# Editing a nanobody against a Klebsiella pneumoniae serine/threonine-protein kinase

Target, serine/threonine-protein kinase from Klebsiella pneumoniae (possibly a single domain): METYLTGNFLNQYEDINTLNEYDRENGKPCLLEAAQNAKRVLIKFWPKDESKNNDIIEDLWRYEIRQLHRLKGLPGLGDYISSIVDSGKDERGFYLVLDADFRVPLSYIFKEKKTLSLNKEWIRNSRRIENRIKLWHNFIRIIKAIELLHSQGLLHRHLDKDSILTDPRSLDFDFQLTGFEWSLRVHAVSDKHNEYTSRDLKINKQYSFYLIGLI

Starting nanobody: QVQLVESGGGVVQAGGSLRLSCAASGSISSINVMAWYRQAPGNVRRLVAAINVASGSTNYEDSVRGRFTISRDNAENTVSLQMNSLKPEDTAIYYCNVKYNSRNLGVKVSSWGQGTQVTVSS

Modelled complex:
């Protein structure tokens, strides 16, 4: 075996399907769904760029891993926030694996010309009151996730259609928050702790702008 | 990456015919299998027909055998599904699927098209 040694991180997974392509312009990783031992996972992959310094990509990847591990240990989080199950790197790039339980990002659902699943067709049509109620019940889960993050001194800062996961085939209200690579830890100091509380109110306003974008 | 565009869906009377087409583009030289799946309301996505690119071997769901024909054209990057003797039970969103070897990922992966609606009215 004259080779490259560690091999391909993806070789441990089966039934790999590409959900989103790598978007270098916006810093969005390649997104894959796959299986391991009958368990469905979501894999984020940031490819290395041979022509550039990959330190920024690696830093974002390491940062998200740290935040997900911290959050995974917190009581009361349940499934409001995506759960990390593995991470790694090889010669091709950086990998982050989530136990997403068949969830995909809203961005994937919205780019389909036809629905992926009729069970969540209502996401695309908010004119009906029944559909707005379903949407609101799902967004309450995101609000709870954000409240828990803020209680731990973490600001998400990048809430968009890629940060929200849902299973399009499920009837459940199952929106789940992810995408922590741009999040910010704030340190409490006496006066800055009061400023942090005020910034939480500002972030809730910013969150409302993202909700409008989904409509 | 391999991008897929489906076409040919629509509304047709029972007993009628439709032909679906799926054009693959991008890194197409590594495609191993081309297939059609369908998903009816409230059901899981199921295989309808598949064709192995190297051998030309085909495989069909029992309910469509003899009525549907999967074929690959001479360009080798387009797969079609000829659907004859259509029944209301064939109403579904039809998805093109390819399996290919990805150079960027170094493994075999799948790609899906966006889906095309087929509605068979009685």
């Amino acid at each position: 075996m004259e080779t490259y040694l560690t091999g391909n991180f993806l070789n441990q997974y089966e039934d790999i399907n590409t959900l989103n392509e790598y978007d270098r312009e916006n810093g969005k990783p390649c997104l894959l769904e796959a299986a391991q031992n009958a368990k469905r996972v979501l894999i984020k992959f940031w490819p290395k760029d041979e022509s550039k310094n990959n330190d920024i990509i690696e830093d974002l990847w390491r940062y998200e891993i740290r935040q997900l591990h911290r959050l995974k240990g917190l009581p009361g989080l349940g499934d409001y926030i995506s759960s990390i199950v593995d991470s790694g790197k090889d010669e091709r790039g950086f990998y982050l694996v989530l136990d997403a339980d068949f969830r995909v990002p809203l961005s994937y659902i919205f780019k389909e010309k036809k629905t992926l699943s009729l069970n969540k067709e209502w996401i695309r049509n908010s004119r009906r009151i029944e559909n707005r109620i379903k949407l609101w019940h799902n967004f309450i889960r995101i609000i709870k996730a954000i409240e828990l993050l803020h209680s731990q001194g973490l600001l998400h800062r990048h809430l968009d259609k890629d940060s929200i996961l849902t299973d399009p085939r499920s009837l459940d209200f199952d929106f789940q928050l992810t995408g922590f690579e741009w999040s910010l830890r704030v340190h409490a100091v006496s006066d800055k702790h009061n400023e942090y509380t005020s910034r939480d109110l500002k972030i809730n306003k910013q969150y409302s702008f993202y909700l409008i974008g989904l409509i | 990456q391999v991008q897929l565009v489906e076409s040919g869906g629509g509304v047709v009377q029972a007993g009628g015919s439709l032909r679906l087409s799926c054009a693959a583009s991008g890194s197409i030289s590594s495609i191993n299998v081309m297939a059609w799946y369908r998903q009816a309301p409230g059901n899981v996505r199921r295989l309808v027909a598949a064709i192995n690119v190297a051998s030309g071997s085909t495989n069909y769901e029992d309910s469509v055998r003899g009525r549907f024909t999967i074929s690959r054209d001479n360009a080798e990057n387009t797969v079609s599904l000829q659907m004859n003797s259509l029944k209301p039970e064939d109403t579904a969103i039809y998805y093109c699927n390819v399996k290919y070897n990805s150079r960027n990922l170094g493994v075999k992966v799948s790609s899906w098209g966006q889906g095309t609606q087929v509605t068979v009215s009685s």

All structures and outcomes below are computed predictions, and none has been confirmed by experiment.

## Variant 1

Modelling places the binder edits p.Asn104Val/p.Leu105Trp/p.Gly106His below the current lead, the starting nanobody. In the lead's CDR3 loop, Leu105 nestles against target Leu10, Leu32 and Phe45 while its backbone hydrogen-bonds to target Asn8. The backbone of binder Asn104 bonds to target Arg92. The variant cannot be placed reliably. Tryptophan may be too large for this hydrophobic patch, although any of the edits could be responsible.

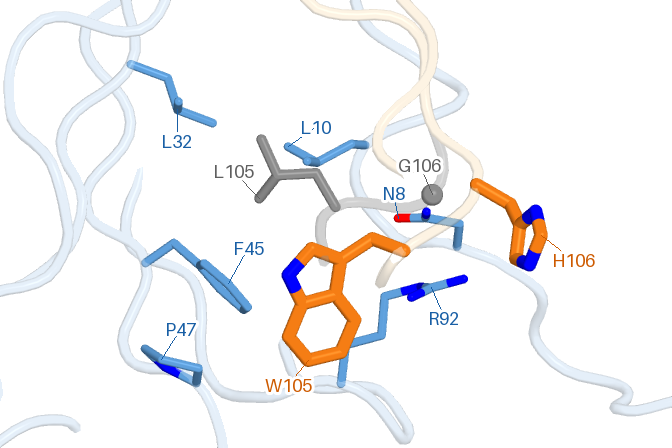
Edits p.Leu105Trp/p.Gly106His overlaid on the earlier pose, with old side chains gray, new ones orange, and target residues including Leu10, Leu32 and Phe45 blue. Each close-up shows one of several predicted models, with close polar atoms joined by dashes; some don't hold up in repeat predictions, and the text doesn't count them.

## Variant 2

The predicted binding verdict for p.Asn52Ser/p.Lys108Leu/p.Ser110Asn is a decline. In the lead, binder Ser110 pairs backbone to backbone with target Ile16 and Thr18, binder Lys108 grazes target Ile16, and Asn52 in CDR2 has no consistent partner. No dependable pose emerges, so the contacts leave the decline unexplained.

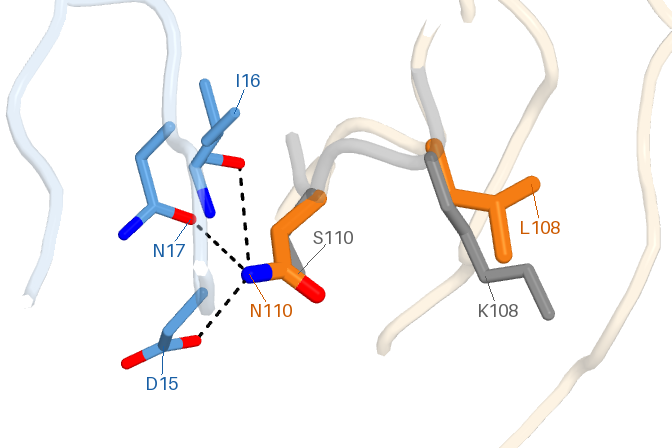
Edits p.Lys108Leu/p.Ser110Asn beside target Asp15, Ile16 and Asn17.

## Variant 3

With p.Asn104Trp/p.Gly106Gln/p.Ser111Tyr, the binder is expected to bind less tightly. Beforehand, its Gly106 only brushes target Asn8 and Arg92, and its Ser111 brushes target Asn17. All three edits add bulk to CDR3, and the placement becomes uncertain. Glycine permits backbone angles that other residues resist, so its loss may distort the loop.

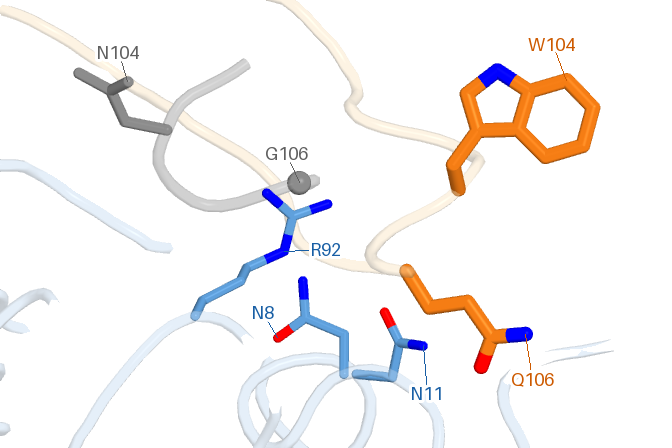
Edits p.Asn104Trp/p.Gly106Gln overlaid on the earlier pose near target Asn8, Asn11 and Arg92.

## Variant 4

In predicted binding, the p.Asn32Leu/p.Lys108Gln/p.Ser110Asn variant is essentially unchanged. Binder Asn110 retains the backbone pairing with target Ile16 and gains a hydrogen bond to target Asp15, but the pairing with target Thr18 disappears. Gain and loss may cancel. Binder Gln108 grazes target Ile16 as lysine does, and position 32 in CDR1 still has no consistent contact. The edits are not kept.

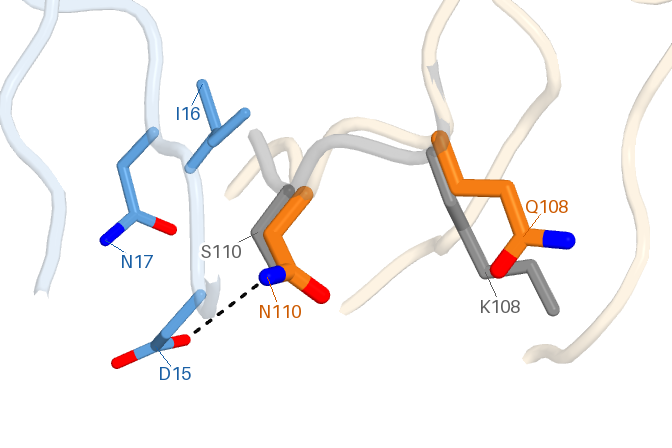
Edits p.Lys108Gln/p.Ser110Asn beside target Asp15, Ile16 and Asn17.

## Variant 5

Modelling of p.Tyr100Gln/p.Val107Leu/p.Ser110Gln places it below the current lead. The lead's Val107 rests against target Leu10 and Ile16, and its Tyr100 skims target Thr18. The variant has no reliable pose. Beta-branched valine favors an extended backbone and may fit here better than the longer leucine, but its contribution is not isolated.

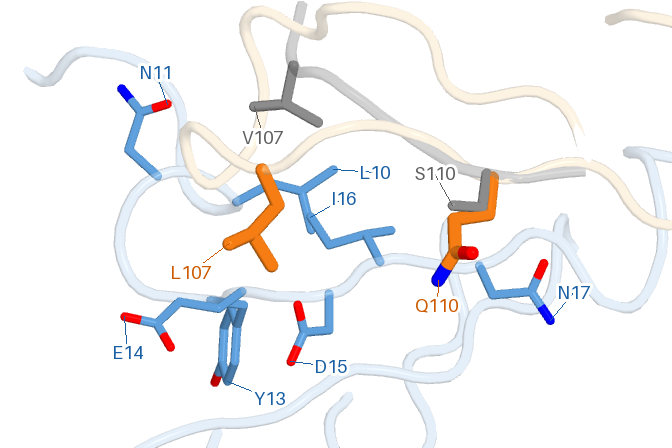
Edits p.Val107Leu/p.Ser110Gln overlaid on the earlier pose near target Leu10, Asp15, Ile16 and Asn17.

## Variant 6

For p.Gly106Ile/p.Lys108Arg/p.Ser111Gln, the computed verdict is weaker binding. All three original CDR3 residues meet the target only lightly, yet the variant finds no settled position. Lost contacts explain little, and a branched residue in place of glycine may instead strain the loop.

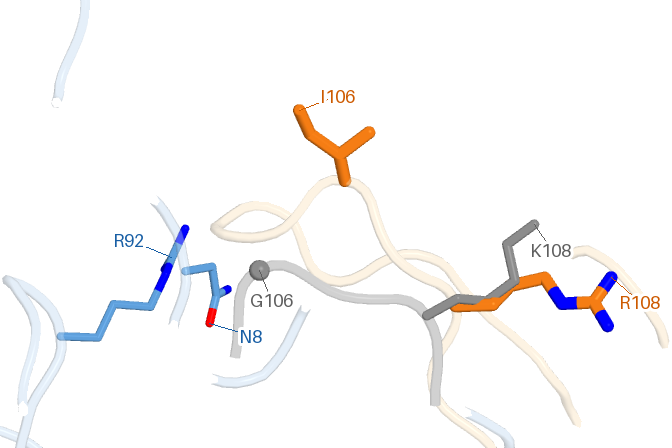
Edits p.Gly106Ile/p.Lys108Arg overlaid on the earlier pose near target Asn8 and Arg92.

## Variant 7

With p.Tyr100Trp/p.Lys108Gln/p.Ser110Asn, the binder is expected to bind more tightly. Its Asn110 hydrogen-bonds to target Asp15, Asn17 and the Ile16 backbone, suiting an amide that can both donate and accept. Backbone pairing persists with target Ile16, though not with target Thr18. Binder Gln108 remains peripheral, and binder Trp100 has no consistent contact.

This design differs from variant 4 only at binder positions 32 and 100, so tryptophan may help indirectly by shaping CDR3, or retaining Asn32 may matter. All three edits are carried forward in the current lead.

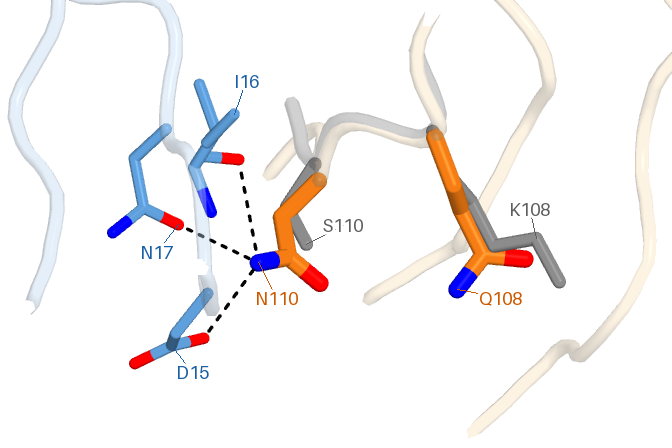
Edits p.Lys108Gln/p.Ser110Asn with target Asp15, Ile16 and Asn17.

## Variant 8

In predicted binding, the p.Leu105Ile/p.Gly106Tyr/p.Asn110Tyr variant is severely impaired. It alters the binder's hydrophobic anchor at 105, its polar network at 110, and its Gly106, whose backbone bonds to target Asn8 in the current lead. No trustworthy pose remains. A tyrosine ring probably cannot reproduce the closely spaced bonds of asparagine.

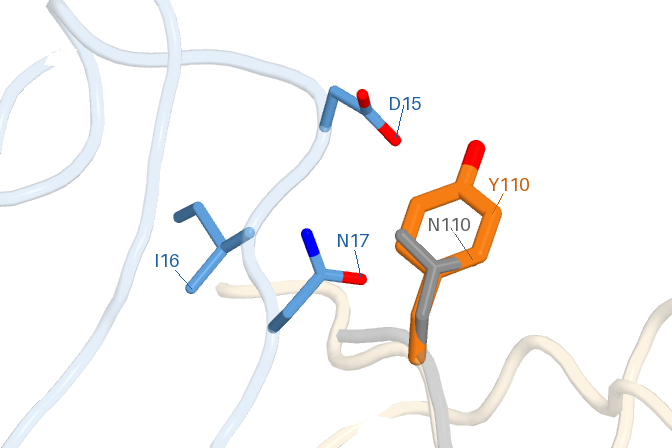
Edit p.Asn110Tyr overlaid on the earlier pose near target Asp15, Ile16 and Asn17.

## Variant 9

Modelling puts p.Lys99Arg/p.Arg103Ile/p.Asn104Tyr below the current lead. Binder Tyr104 gains packing against target Phe45 and Pro47, whereas asparagine only skims target Arg92. However, binder position 103 loses its backbone hydrogen bond to that arginine, and position 99 loses a faint contact with target Asp15. The added aromatic packing apparently fails to offset the other changes.

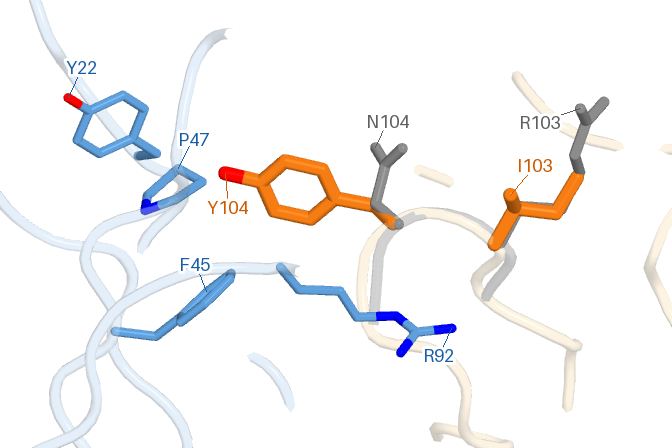
Edits p.Arg103Ile/p.Asn104Tyr among target Tyr22, Phe45, Pro47 and Arg92.

## Variant 10

The predicted verdict on p.Asn104Trp/p.Gly106Leu/p.Val109Leu is much weaker binding. The lead's Val109 lies against target Ile16, and its Gly106 bonds to target Asn8. The variant cannot be positioned with confidence. Leucine preserves hydrophobicity at 109, so crowding or altered loop shape is a plausible cause.

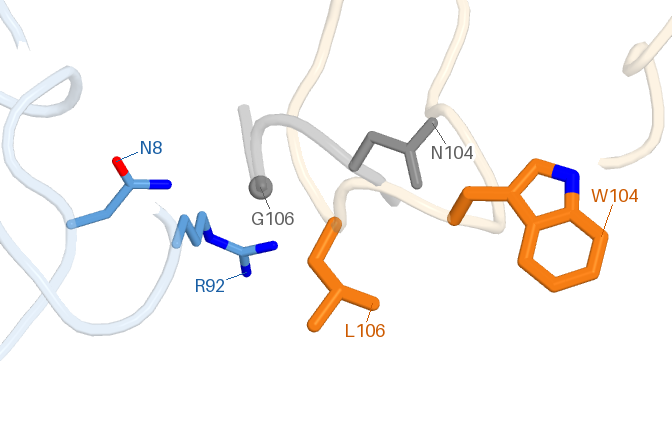
Edits p.Asn104Trp/p.Gly106Leu overlaid on the earlier pose near target Asn8 and Arg92.

## Variant 11

With p.Asn104Met/p.Leu105Phe/p.Gly106Arg, the binder is expected to bind far less tightly. Its new contacts cannot be assigned reliably. Rigid phenylalanine may fit poorly where leucine meets target Leu10, Leu32 and Phe45, and binder Arg106 could bring positive charge close to target Arg92.

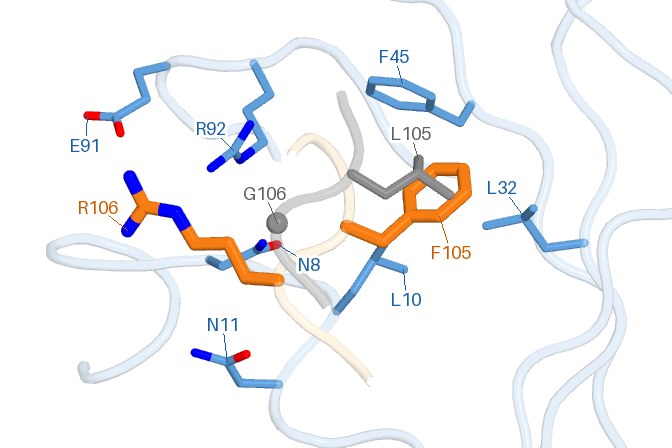
Edits p.Leu105Phe/p.Gly106Arg overlaid on the earlier pose near target Leu10, Leu32, Phe45 and Arg92.

## Variant 12

Computed binding of the p.Asn104Tyr/p.Leu105Glu/p.Gly106Arg variant is strongly impaired, and no dependable pose is found. In the lead's arrangement, binder Glu105 would press a carboxylate against the target's hydrophobic patch, probably at a high cost in lost hydration. Replacing binder Gly106 may add to the damage.

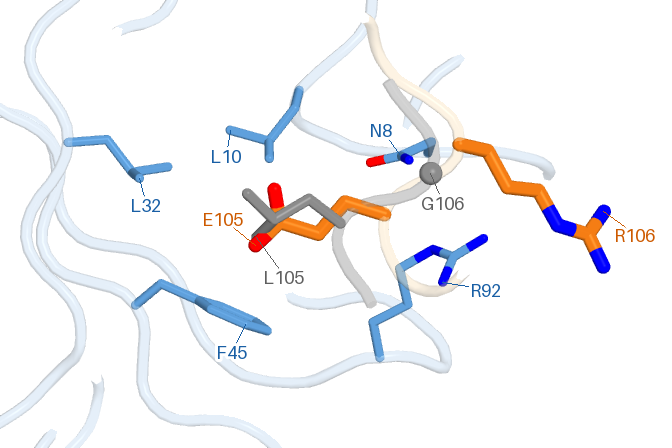
Edits p.Leu105Glu/p.Gly106Arg overlaid on the earlier pose near target Asn8, Leu10, Leu32, Phe45 and Arg92.

## Variant 13

Modelling places p.Gln108Tyr/p.Val109Ile/p.Asn110Tyr far below the current lead. These three binder positions run alongside target Ile16 in the lead, and the variant loses a defined placement despite leaving positions 105 to 107 intact. Removing the amide that bonds to target Asp15 and Asn17 may contribute, as may the added bulk.

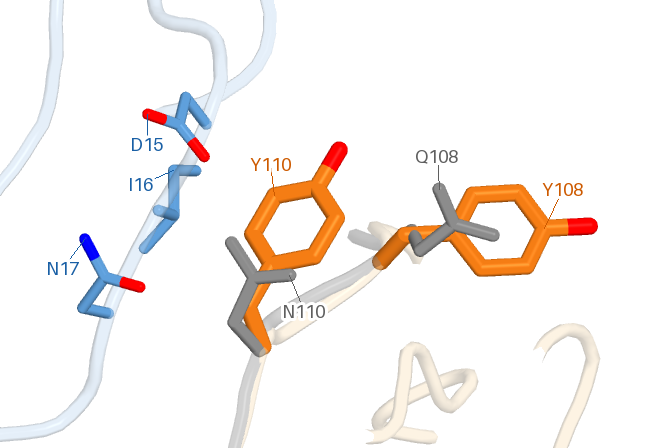
Edits p.Gln108Tyr/p.Asn110Tyr overlaid on the earlier pose near target Asp15, Ile16 and Asn17.

## Variant 14

For p.Gly106Tyr/p.Val107Thr/p.Asn110Phe, the predicted binding verdict is a large decline, with no reliable pose. Phenylalanine cannot supply the side-chain hydrogen bonds of binder Asn110. Threonine resembles valine in shape but would bring a hydroxyl toward target Leu10 and Ile16. Either change, or the lost glycine, could account for the result.

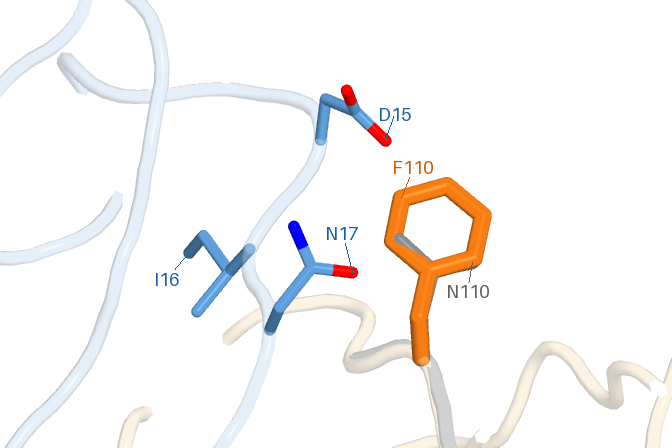
Edit p.Asn110Phe overlaid on the earlier pose near target Asp15, Ile16 and Asn17.

## Variant 15

With p.Asn32Leu/p.Ser55Asp/p.Asn104Thr, the binder is expected to bind much more tightly. The edited residues' own contacts do not explain this. Leu32 in CDR1 and Asp55 in CDR2 have no consistent target partners, and binder Thr104 merely brushes target Phe45 as well as Arg92.

The gains appear elsewhere: the binder's Asn110 backbone and Ser111 both hydrogen-bond to target Thr18, and binder Trp112 settles against target Asn17. This suggests a subtle reseating of the nanobody, for which no single edit can be credited. All three are carried forward in the current lead.

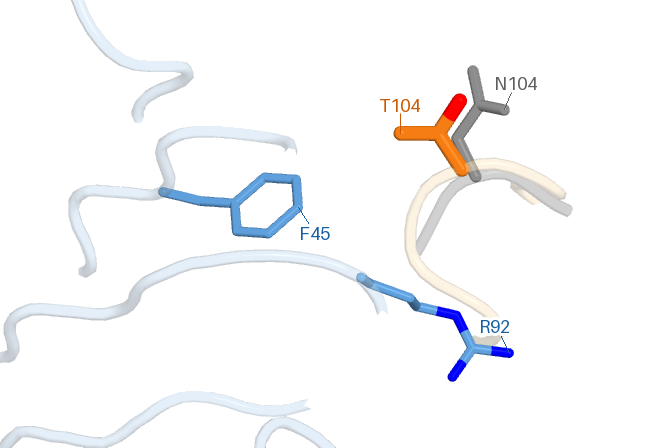
Edit p.Asn104Thr beside target Phe45 and Arg92.

## Variant 16

In predicted binding, the p.Gly106Leu/p.Val107Met/p.Ser111Leu variant is greatly impaired, and its placement is uncertain. Binder Leu111 lacks the hydroxyl that bonds to target Thr18, and methionine may be too long for valine's place against target Leu10 and Ile16. Loss of binder Gly106 may again disturb the loop.

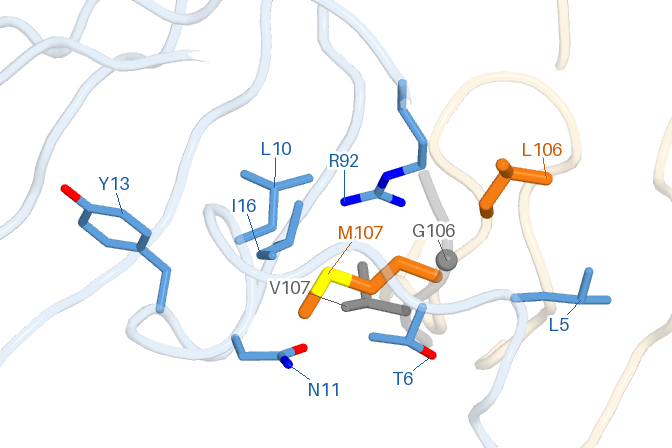
Edits p.Gly106Leu/p.Val107Met near target Leu10, Asn11, Tyr13, Ile16 and Arg92.

## Final design and target preferences

The best design is variant 15, which is predicted to bind far better than the starting nanobody. It carries p.Asn32Leu/p.Ser55Asp/p.Tyr100Trp/p.Asn104Thr/p.Lys108Gln/p.Ser110Asn, and its interface is modelled with moderate confidence.

Final sequence: QVQLVESGGGVVQAGGSLRLSCAASGSISSILVMAWYRQAPGNVRRLVAAINVADGSTNYEDSVRGRFTISRDNAENTVSLQMNSLKPEDTAIYYCNVKWNSRTLGVQVNSWGQGTQVTVSS

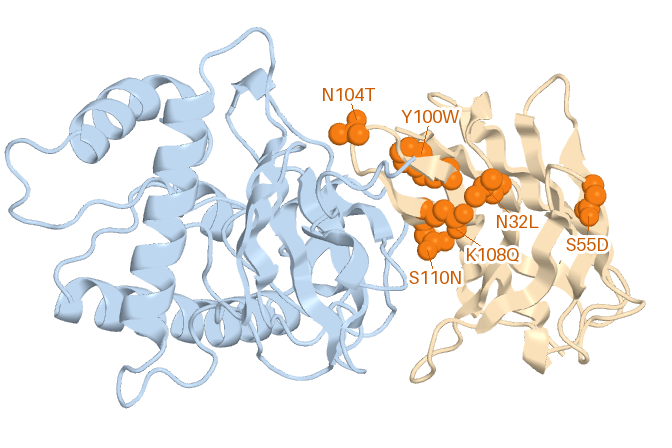
The final complex, with the target pale blue, the binder pale orange, and side chains differing from the start as orange spheres.

The predictions favor a CDR3 that combines hydrophobic packing with a short run of hydrogen bonds. Binder Leu105 covers target Leu10, Leu32 and Phe45, binder Gly106 bonds through its backbone to target Asn8, and the binder's compact Val107 and Val109 both meet target Ile16. Small polar side chains suit the next stretch, where binder Asn110 bonds to target Asp15 and pairs with the backbone of target Ile16 and Thr18, and binder Ser111 bonds to that threonine.

The nanobody framework extends this surface. Its Gln1 and Gln3 meet target Glu21, its Trp112 meets target Asn17, and its Pro41, Ile93, Tyr95 and Gln114 engage the target loop from Glu112 to Leu118.

The predictions disfavor replacing binder Leu105, Gly106, Val107 or Val109, or placing aromatic rings at 104 or 110, although each such change is seen only alongside others. They favor preserving the aliphatic residues and the glycine, keeping asparagine at 110, and seeking gains at surrounding positions that may help seat the loop.